Reading an antibody interface with ThiS

The starting design is an antibody Fv modelled against ThiS, a thiamine biosynthesis protein from an unclassified Elusimicrobiota bacterium. All structures and binding outcomes here come from computation, not measurement.

Target: MKVKIILNGKPDEASERTTLSDLLAEKKIEVKKIACELNGTIVRRADYLKTQIKDGDQIEILQMIGGG

Starting design: VH: QVQLVQSGAEVKKPGSSVKVSCKASGGNGPILALSWVRQAPGQGLEWMGGINFLLETINYAQKFQGRVTITADESTSTAYMELSSLRSEDTAVYYCARVEFIRGGLLLRRTGAMDIWGQGTTVTVSS VL: QSALTQPASVSASPGQSITISCTGTSSDIGRDYPVSWYQQHPGKAPKLLIFDDSKRPSGVSHRFSGSKSGNTASLTISGLQAEDEADYYCSSMTSSGKVVFGTGTKVTVL

Folding the sequences together gives this model.
């Protein structure tokens, strides 16, 4: 089963029961210097594994800059 | 909207430790980073260290390295700063403050600005 | 420790403009790291006035402006008012995401 999402402003799909962590892995996105915004709210990295992707979710992958 | 509420004043003896809490409440979404800043009587602001929840990093000012420990408890939305081996010159008001991030398009940038401050916790170190 | 250098005090009459300098090094302000400014009244927590060199948070008077050039940042207070009497601190990020504060400036309204 697939759910429909918007990823960085573009339509995309994810498998049912996909976590935000799973989505990043599928897209081969290294998490070290990025942040995720889910439906307008930043998700902490510690929460990626427990954040389920739902139908209609709007997800933005943000590049973090400005030092460490 | 967001508030940072710190634990109450403390009186400590030299050589002991103090642990100050900072609880976040209100606001839209999680706190992304916090800093700890102190101010001795009649003196300026001094950055002690900070915790970045996005990167899962903790940084300490060199002056405090080895004496300060910053931790957090996500379940209670509370951060802690513990300062050990206290001396009289550690008498100060200790603040926690939220660190600001700016979004531009798909970029998220830390400015180092502290836009929301706790009320401060007075720690007095005396015999 | 390398605090950013500020004048110890500045004074002026109501209605005048003042500028507070904040001088660092090539490792902080001179590396083009962002500068912030804070106002602190006696017995109160600091209040953010300027971030990212020159931006004002919502609710901060347009009488406060910030700028940066080389190793030096500046805070200008125009139309000085009695309530502007306070201590003012700059800050800059440094490498490794650390922060350094300036030495502080007491502003007196004559």
């Amino acid at each position: 089963m697939k759910v429909k999402i918007i990823l960085n402003g573009k339509p995309d799909e994810a498998s049912e029961r996909t976590t935000l962590s799973d989505l990043l892995a599928e897209k081969k996105i290294e998490v070290k210097k990025i942040a995720c915004e889910l439906n307008g709210t930043i998700v902490r990295r510690a929460d990626y594994l427990k954040t389920q992707i739902k139908d209609g979710d709007q997800i933005e992958i943000l590049q973090m800059i400005g030092g460490g | 909207q967001v508030q940072l509420v710190q634990s109450g004043a403390e009186v400590k003896k030299p050589g002991s430790s103090v642990k100050v809490s900072c609880k976040a409440s209100g606001g839209n979404g999680p706190i992304l980073a916090l800093s700890w800043v102190r101010q001795a009587p009649g003196q300026g602001l001094e950055w002690m260290g900070g915790i970045n929840f996005l990167l899962e990093t903790i940084n300490y000012a060199q002056k405090f390295q080895g004496r300060v420990t910053i931790t957090a408890d996500e379940s209670t939305s509370t951060a802690y700063m513990e300062l050990s081996s206290l001396r009289s010159e550690d008498t100060a008001v200790y603040y926690c403050a939220r660190v600001e991030f700016i979004r531009g398009g798909l970029l998220l940038r830390r400015t180092g600005a502290m836009d929301i401050w706790g009320q401060g916790t007075t720690v007095t170190v005396s015999s | 420790q390398s605090a950013l250098t500020q004048p110890a005090s500045v004074s002026a009459s109501p209605g005048q403009s003042i500028t507070i300098s904040c001088t660092g090094t090539s490792s902080d302000i001179g590396r083009d790291y962002p500068v912030s400014w804070y106002q602190q009244h006696p017995g109160k927590a600091p209040k953010l006035l300027i971030f990212d060199d020159s931006k004002r948070p919502s609710g901060v008077s347009h009488r406060f402006s910030g700028s940066k050039s080389g190793n030096t940042a500046s805070l200008t207070i125009s139309g000085l008012q009695a309530e502007d009497e306070a201590d003012y601190y700059c800050s800059s990020m440094t490498s490794s995401g650390k922060v350094v504060f300036g030495t502080g400036t007491k502003v007196t309204v004559l």

Numbering runs sequentially along each chain. H: and L: mark the antibody's heavy and light chains, and unprefixed residues are the target's.

CDR-H3 lies along the target's last strand, where H:Leu106 and H:Leu108 form backbone hydrogen bonds with Gln63 and, for H:Leu108, Ile65. Nearby, H:Arg103 pairs with Glu37 and Glu60. CDR-H1 and CDR-H2 cover Ile42, Arg44 and Arg45. Each mutant is compared with its parent, the best design so far.

1. H:Ile31 hydrogen-bonds through backbone to Arg44, H:Phe53 rests on Arg44, H:Gly105 grazes Leu62, and H:Arg110 bonds to Gly68's backbone. If the parent acquires H:isoleucine 31 to tyrosine, H:phenylalanine 53 to leucine, H:glycine 105 to leucine and H:arginine 110 to tryptophan, which way would binding move? Prediction: probably nowhere, so the parent stays. H:Tyr31 only brushes Arg44, H:Leu53 still rests on it, and H:Leu105 finds no steady partner. H:Trp110 pairs its backbone with Ile65 and Gly67, so gains and losses may cancel.

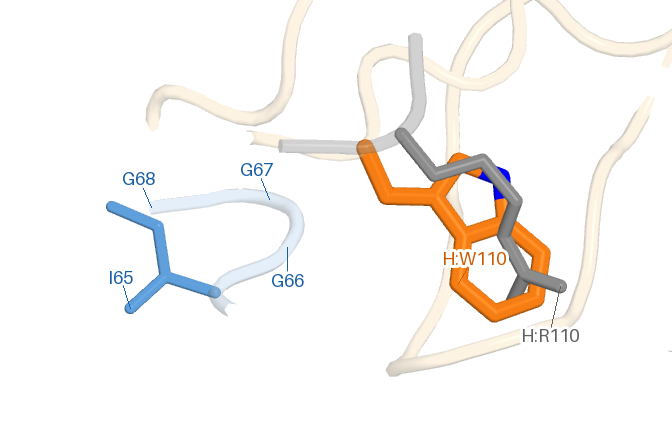
H:arginine 110 to tryptophan near Ile65 and Gly66 to Gly68, with the old side chain gray, the new one orange and the target blue. Each close-up shows one of several predicted models, with close polar atoms joined by dashes; the text counts only contacts that most of the models share.

2. H:Gly29 grazes Thr41, while H:Leu54, H:Leu55 and H:Leu108 all lean on Met64. What's the likely effect of H:glycine 29 to valine, H:leucine 54 to arginine, H:leucine 55 to histidine and H:leucine 108 to phenylalanine? Prediction: likely a large loss in binding. The mutant has no reliable placement. Charge and bulk may disrupt the hydrophobic cluster around Met64.

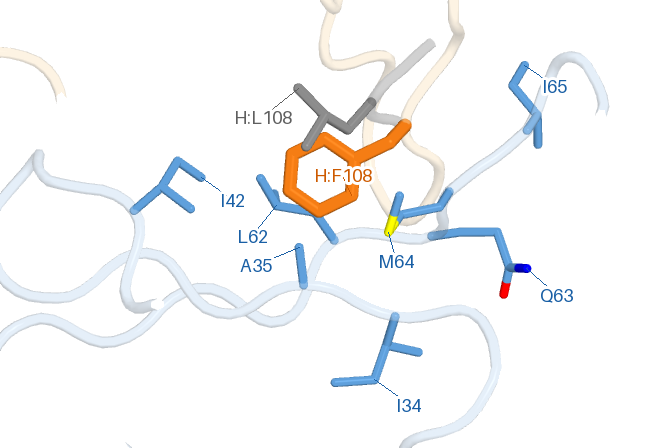
H:leucine 108 to phenylalanine, laid onto the parent's pose, near Ile42, Leu62 and Met64.

3. H:Gly29 and H:Asn59 skim Thr41 and Gly68 respectively, and H:Leu108 covers Leu62 and Met64. In what direction, if any, would H:glycine 29 to glutamate, H:asparagine 59 to serine and H:leucine 108 to valine move binding? Prediction: downward, and the pose becomes uncertain. Valine may be too short for leucine's place, though the other swaps could contribute.

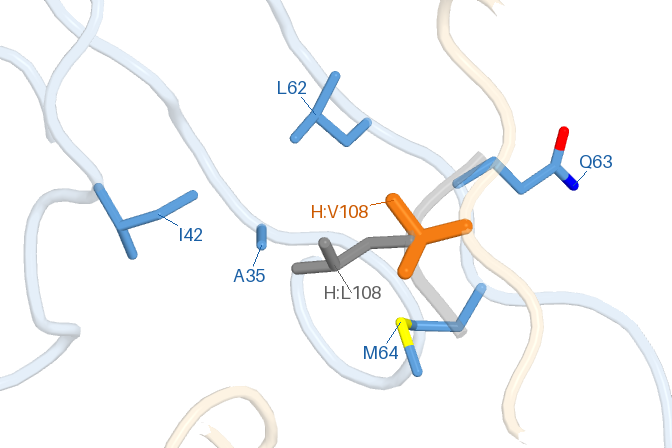
H:leucine 108 to valine near Ile42, Leu62 and Met64.

4. H:Ile31 bonds to Arg44, H:Leu54 contacts Ala35, Ile42 and Met64, H:Arg103 bridges Glu37 and Glu60, and H:Arg109 touches Ile65. Where would binding go with H:isoleucine 31 to valine, H:leucine 54 to glycine, H:arginine 103 to tyrosine and H:arginine 109 to serine? Prediction: sharply downward, most likely. No dependable pose emerges. Removing both a hydrophobic side chain and the glutamates' positive partner is a plausible cause.

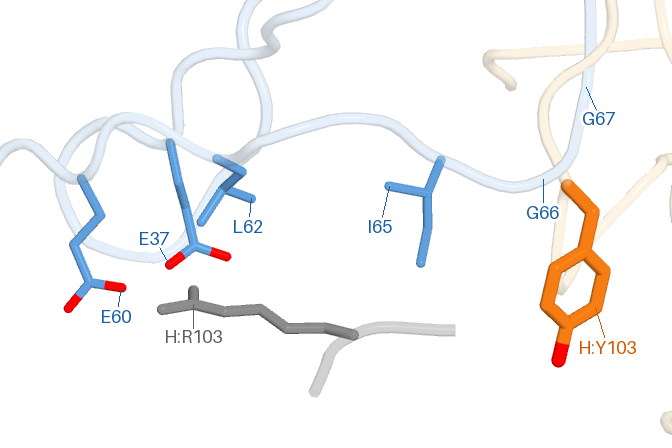
H:arginine 103 to tyrosine, laid onto the parent's pose, near Glu37, Glu60 and Leu62.

5. H:Phe53 lies against Arg44, H:Leu107 against Gln63 and Ile65, and H:Arg109 against Ile65. What's the likely effect of H:phenylalanine 53 to tyrosine, H:leucine 107 to isoleucine and H:arginine 109 to lysine? Prediction: likely a gain, and this mutant becomes the parent. Those contacts persist, and H:Arg110 gains a backbone bond with Ile65. Isoleucine favors extended backbones and may steady the strand pairing, but no swap can be credited alone.

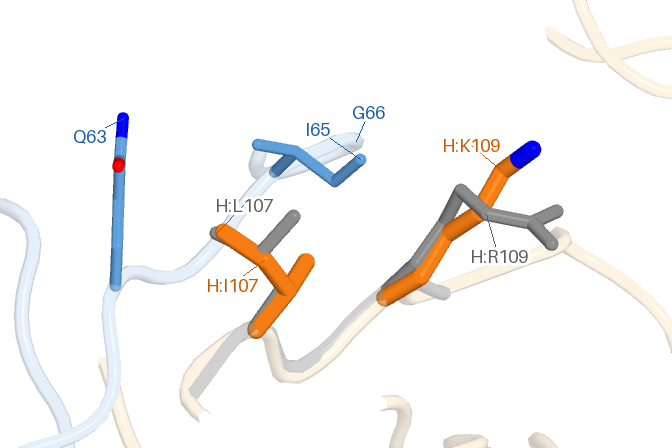
H:leucine 107 to isoleucine and H:arginine 109 to lysine beside Gln63, Ile65 and Gly66.

6. H:Tyr53 rests on Arg44 and H:Leu54 on Ile42 and Met64, while H:Gly29 and H:Phe101 graze Thr41 and Met64 respectively. Which way, if any, would H:glycine 29 to serine, H:tyrosine 53 to asparagine, H:leucine 54 to asparagine and H:phenylalanine 101 to leucine move binding? Prediction: far downward, leaving no trustworthy pose. Small polar asparagines probably cannot replace CDR-H2's nonpolar packing.

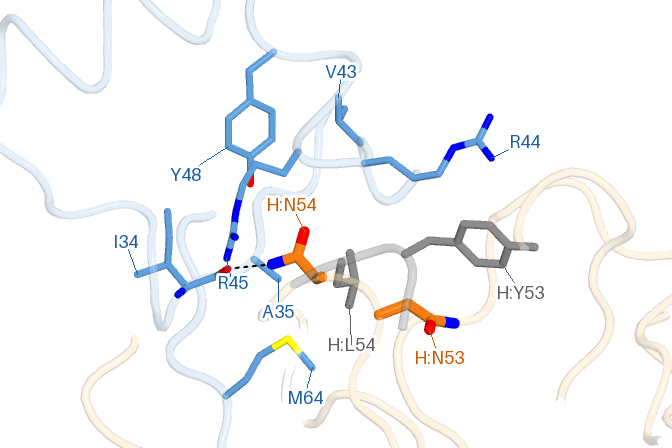
H:tyrosine 53 and H:leucine 54, each to asparagine, near Arg44, Arg45 and Met64.

7. H:Gly29 skims Thr41, H:Ile31 bonds to Arg44, H:Glu56 touches Arg45, and H:Leu108 sits on Leu62. Suppose the parent acquires H:glycine 29 to isoleucine, H:isoleucine 31 to proline, H:glutamate 56 to histidine and H:leucine 108 to tyrosine: how would binding move? Prediction: steeply downward, most likely. The pose is unresolved. Proline may distort CDR-H1, and tyrosine may crowd the target's strand.

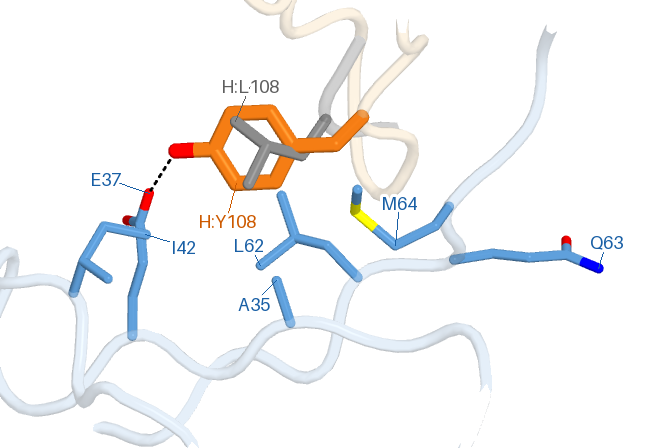
H:leucine 108 to tyrosine near Ile42, Leu62 and Met64.

8. H:Arg103 bridges Glu37 and Glu60 and touches Leu62, and H:Arg110 pairs its backbone with Ile65. What's the likely effect of H:arginine 103 to lysine and H:arginine 110 to aspartate? Prediction: likely a gain, and both swaps carry forward. H:Lys103 keeps the salt bridges and Leu62 contact while also packing against Glu37. H:Asp110 retains the backbone bond, and H:Phe101 settles onto Met64. Lysine may fit the acidic patch more snugly, though it is not tested alone.

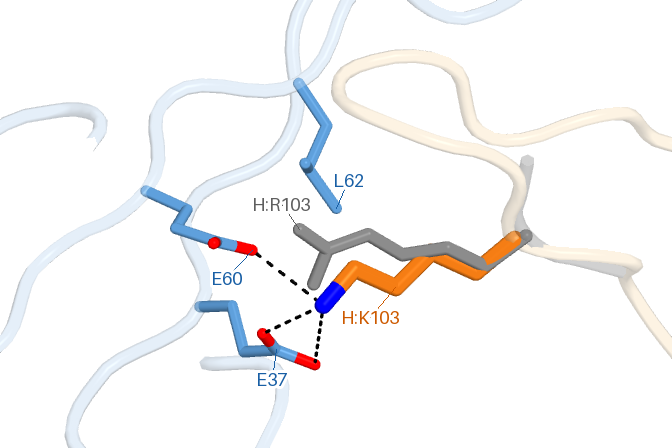
H:arginine 103 to lysine beside Glu37, Glu60 and Leu62.

9. H:Ile31 bonds to Arg44, H:Ile107 touches Ile65, H:Leu108 covers Leu62, and L:Tyr33 meets Gly67. In what direction, if any, would H:isoleucine 31 to leucine, H:isoleucine 107 to glycine, H:leucine 108 to glycine and L:tyrosine 33 to histidine move binding? Prediction: strongly downward, with no settled pose. Adjacent glycines remove packing and probably loosen the segment that pairs with the target.

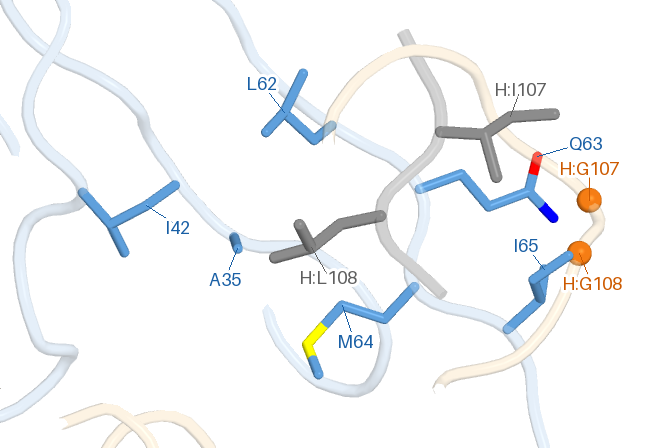
H:isoleucine 107 and H:leucine 108, each to glycine, laid onto the parent's pose near Leu62 to Ile65.

10. H:Leu32 contacts Ile42, H:Lys103 holds Glu37 and Glu60, and L:Tyr33 touches Gly67. With H:leucine 32 to histidine, H:lysine 103 to asparagine and L:tyrosine 33 to tryptophan, which way would binding go? Prediction: far downward, most likely. The model cannot place the mutant confidently. Asparagine lacks the charge and reach for those salt bridges, and histidine may suit Ile42 poorly.

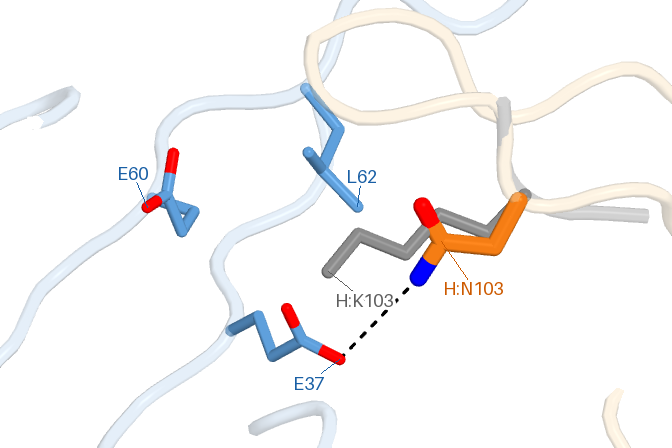
H:lysine 103 to asparagine near Glu37, Glu60 and Leu62.

11. H:Leu32 rests on Ile42, and H:Leu108 on Leu62. What's the likely effect of H:leucine 32 to valine and H:leucine 108 to arginine? Prediction: likely a large loss, without a credible pose. Arginine would bring charge into a hydrophobic patch, while valine may fall short of Ile42.

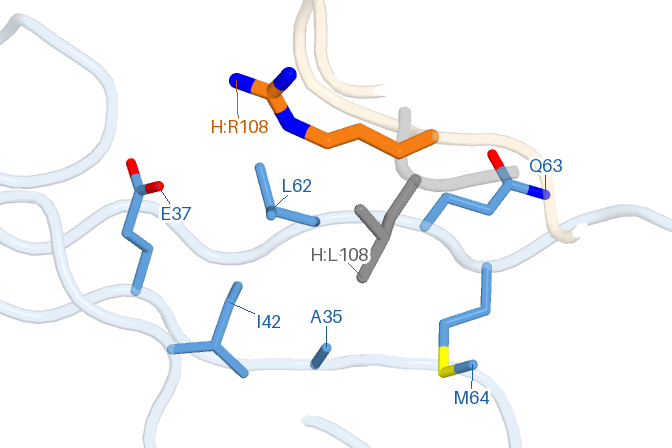
H:leucine 108 to arginine, laid onto the parent's pose, near Ile42, Leu62 and Met64.

12. H:Ile107 and H:Lys109 flank Ile65, L:Thr94 has no steady partner, and L:Gly97 skims Gly67 and Gly68. Which way, if any, would H:isoleucine 107 to histidine, H:lysine 109 to leucine, L:threonine 94 to serine and L:glycine 97 to glutamine move binding? Prediction: downward. H:His107 touches Gln63 and Ile65, H:Leu109 still meets Ile65, and neither light-chain replacement holds a contact. The contacts do not clearly explain the decline.

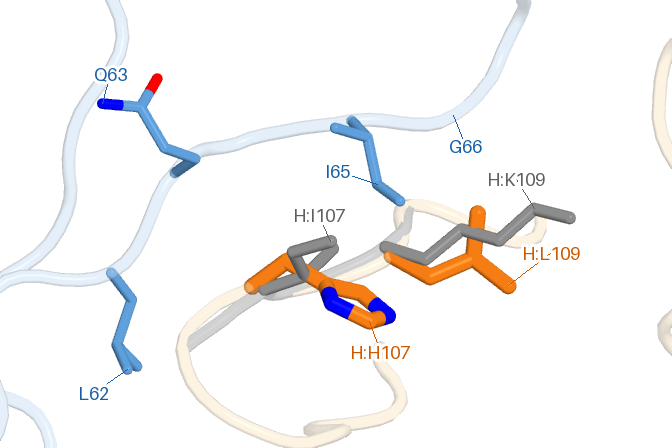
H:isoleucine 107 to histidine and H:lysine 109 to leucine beside Gln63 and Ile65.

13. H:Leu55 lies on Met64 and bonds through backbone to Arg45, and H:Lys109 touches Ile65. If the parent acquires H:leucine 55 to serine and H:lysine 109 to arginine, how would binding move? Prediction: it probably stays flat, and the parent is kept. Both replacements only brush those partners, and H:Phe101 loses its Met64 packing. These contacts may therefore contribute little.

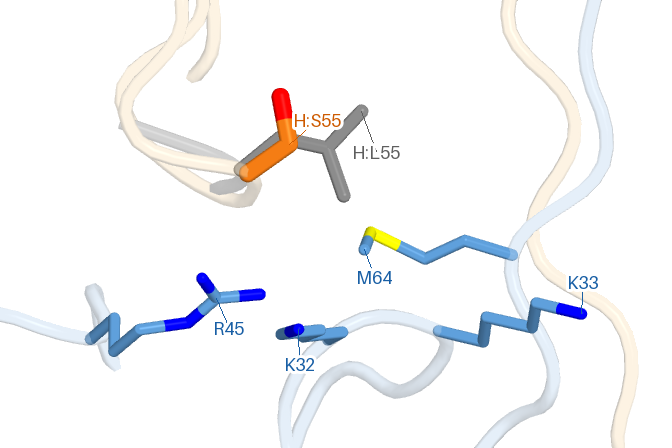
H:leucine 55 to serine near Arg45 and Met64.

14. H:Asp110 pairs its backbone with Ile65. What's the likely effect of H:aspartate 110 to methionine? Prediction: likely no real change, so aspartate stays. H:Met110 keeps the bond and adds contact with Gly67, while H:Leu55 loses its bond to Arg45. This position seems to work mainly through its backbone.

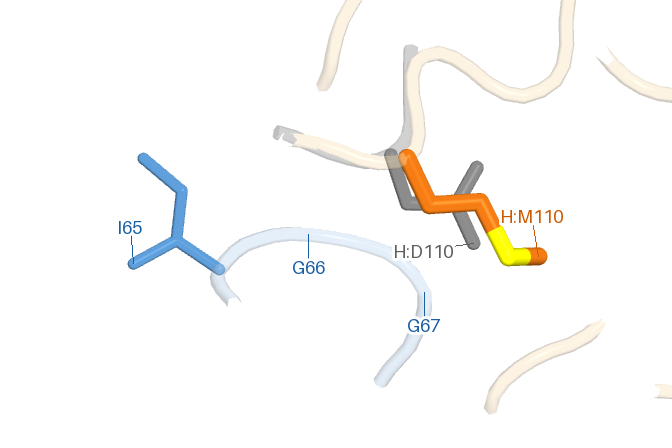
H:aspartate 110 to methionine beside Ile65, Gly66 and Gly67.

15. H:Leu55 still contacts Met64 and Arg45. In what direction, if any, would H:leucine 55 to tyrosine move binding? Prediction: upward, giving a new parent. H:Tyr55 gives up the Arg45 bond but spans Met64, Gly67 and Gly68 and hydrogen-bonds to Gly66's backbone. H:Glu56 gains a salt bridge with Arg45, while H:Phe101 loses its Met64 packing. Glycines leave their backbone exposed, which probably suits a flat ring tipped with a hydroxyl.

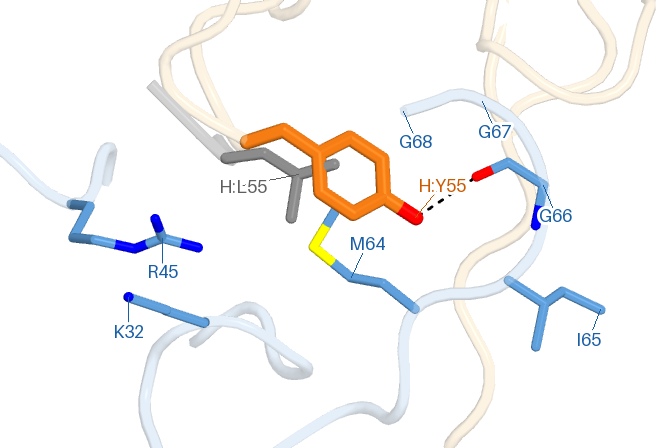
H:leucine 55 to tyrosine beside Met64 and Gly66 to Gly68.

16. H:Leu54 touches Met64, H:Asn59 skims Gly68, H:Leu106 contacts Asn8, Glu60 and Leu62, and H:Leu108 covers Leu62. Where would binding go with H:leucine 54 to phenylalanine, H:asparagine 59 to aspartate, H:leucine 106 to glutamate and H:leucine 108 to phenylalanine? Prediction: sharply downward, most likely, and no firm pose remains. The new glutamate may repel Glu60, and the rings may overfill the hydrophobic patch.

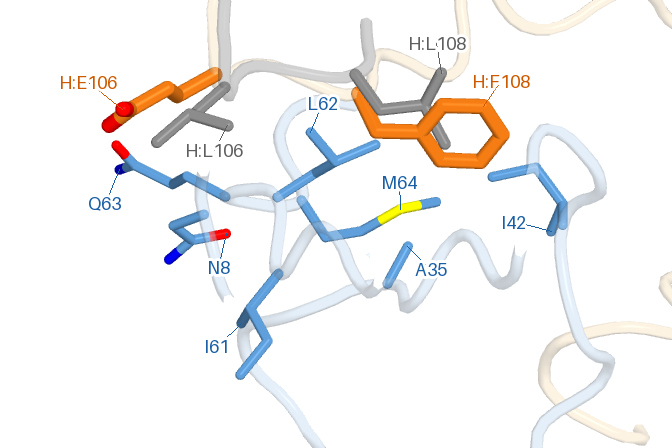
H:leucine 106 to glutamate and H:leucine 108 to phenylalanine near Asn8, Leu62 and Met64.

17. H:Leu54 rests on Met64 and bonds through backbone to Arg45. L:Met93 touches Gly67, while L:Lys98 and L:Val99 have no steady partners. What's the likely effect of H:leucine 54 to isoleucine, L:methionine 93 to aspartate, L:lysine 98 to histidine and L:valine 99 to threonine? Prediction: likely a gain, and all four carry forward. H:Ile54 keeps its contacts and adds Ala35. H:Tyr53 pairs its backbone with Arg45, H:Phe101 regains Met64 and H:Leu108 reaches Ile42, though H:Glu56 loses its salt bridge. The light-chain replacements make little or no contact, so tighter hydrophobic packing is a plausible but unproven cause.

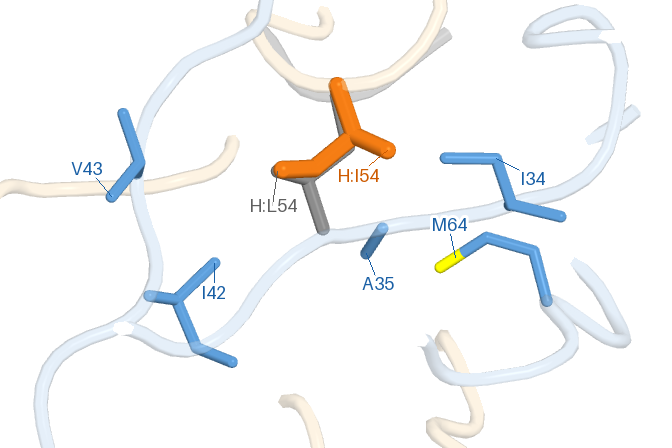
H:leucine 54 to isoleucine near Ala35, Ile42 and Met64.

18. H:Tyr53 lies against Arg44 and pairs its backbone with Arg45. Which way, if any, would H:tyrosine 53 to aspartate move binding? Prediction: downward. H:Asp53 still touches Arg44 and forms a salt bridge with it, and H:Glu56 bonds to Ala46's backbone. However, the Arg45 pairing and H:Ile31's bond to Arg44 disappear. The new charge pair apparently cannot repay the loss of those bonds and a broad packing surface.

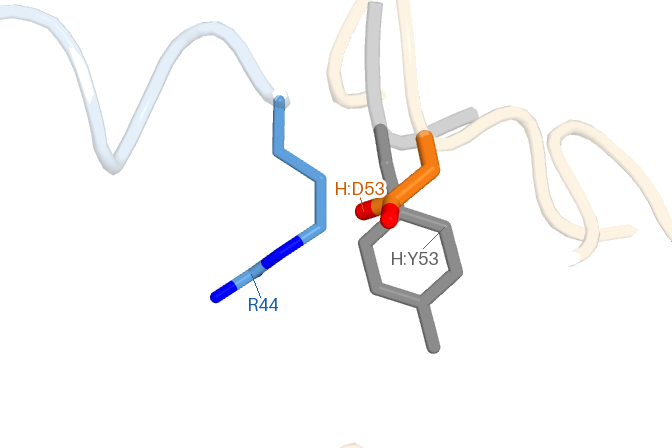
H:tyrosine 53 to aspartate beside Arg44.

Mutant 17 is the best overall, combining the swaps from mutants 5, 8, 15 and 17. Its interface is confidently modelled, and it is predicted to bind far better than the starting design.

Final design: VH: QVQLVQSGAEVKKPGSSVKVSCKASGGNGPILALSWVRQAPGQGLEWMGGINYIYETINYAQKFQGRVTITADESTSTAYMELSSLRSEDTAVYYCARVEFIKGGLILKDTGAMDIWGQGTTVTVSS VL: QSALTQPASVSASPGQSITISCTGTSSDIGRDYPVSWYQQHPGKAPKLLIFDDSKRPSGVSHRFSGSKSGNTASLTISGLQAEDEADYYCSSDTSSGHTVFGTGTKVTVL

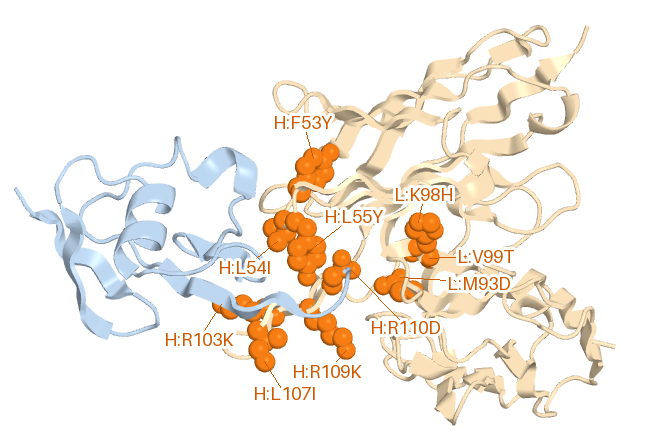
The final complex, with the target pale blue, the antibody pale orange and side chains that differ from the start as orange spheres.

The predictions favor a CDR-H3 that pairs its backbone with Gln63 and Ile65, with aliphatic side chains at H:106 to H:108. The hydrophobic surface of Ala35, Ile42, Leu62 and Met64 appears to want leucine at H:32 and H:108 and isoleucine or leucine at H:54. Glu37 and Glu60 call for a long, positive side chain at H:103. Tyrosine at H:55 suits the glycine tail, and a sizeable uncharged residue at H:53, tyrosine in the best design, suits Arg44. H:110 tolerates varied side chains.

The predictions disfavor aspartate at H:53, even with its salt bridge. They also disfavor mutants that remove the charge at H:103 or put charged, aromatic or undersized residues at H:54 or H:108, although those swaps are only ever tested alongside others.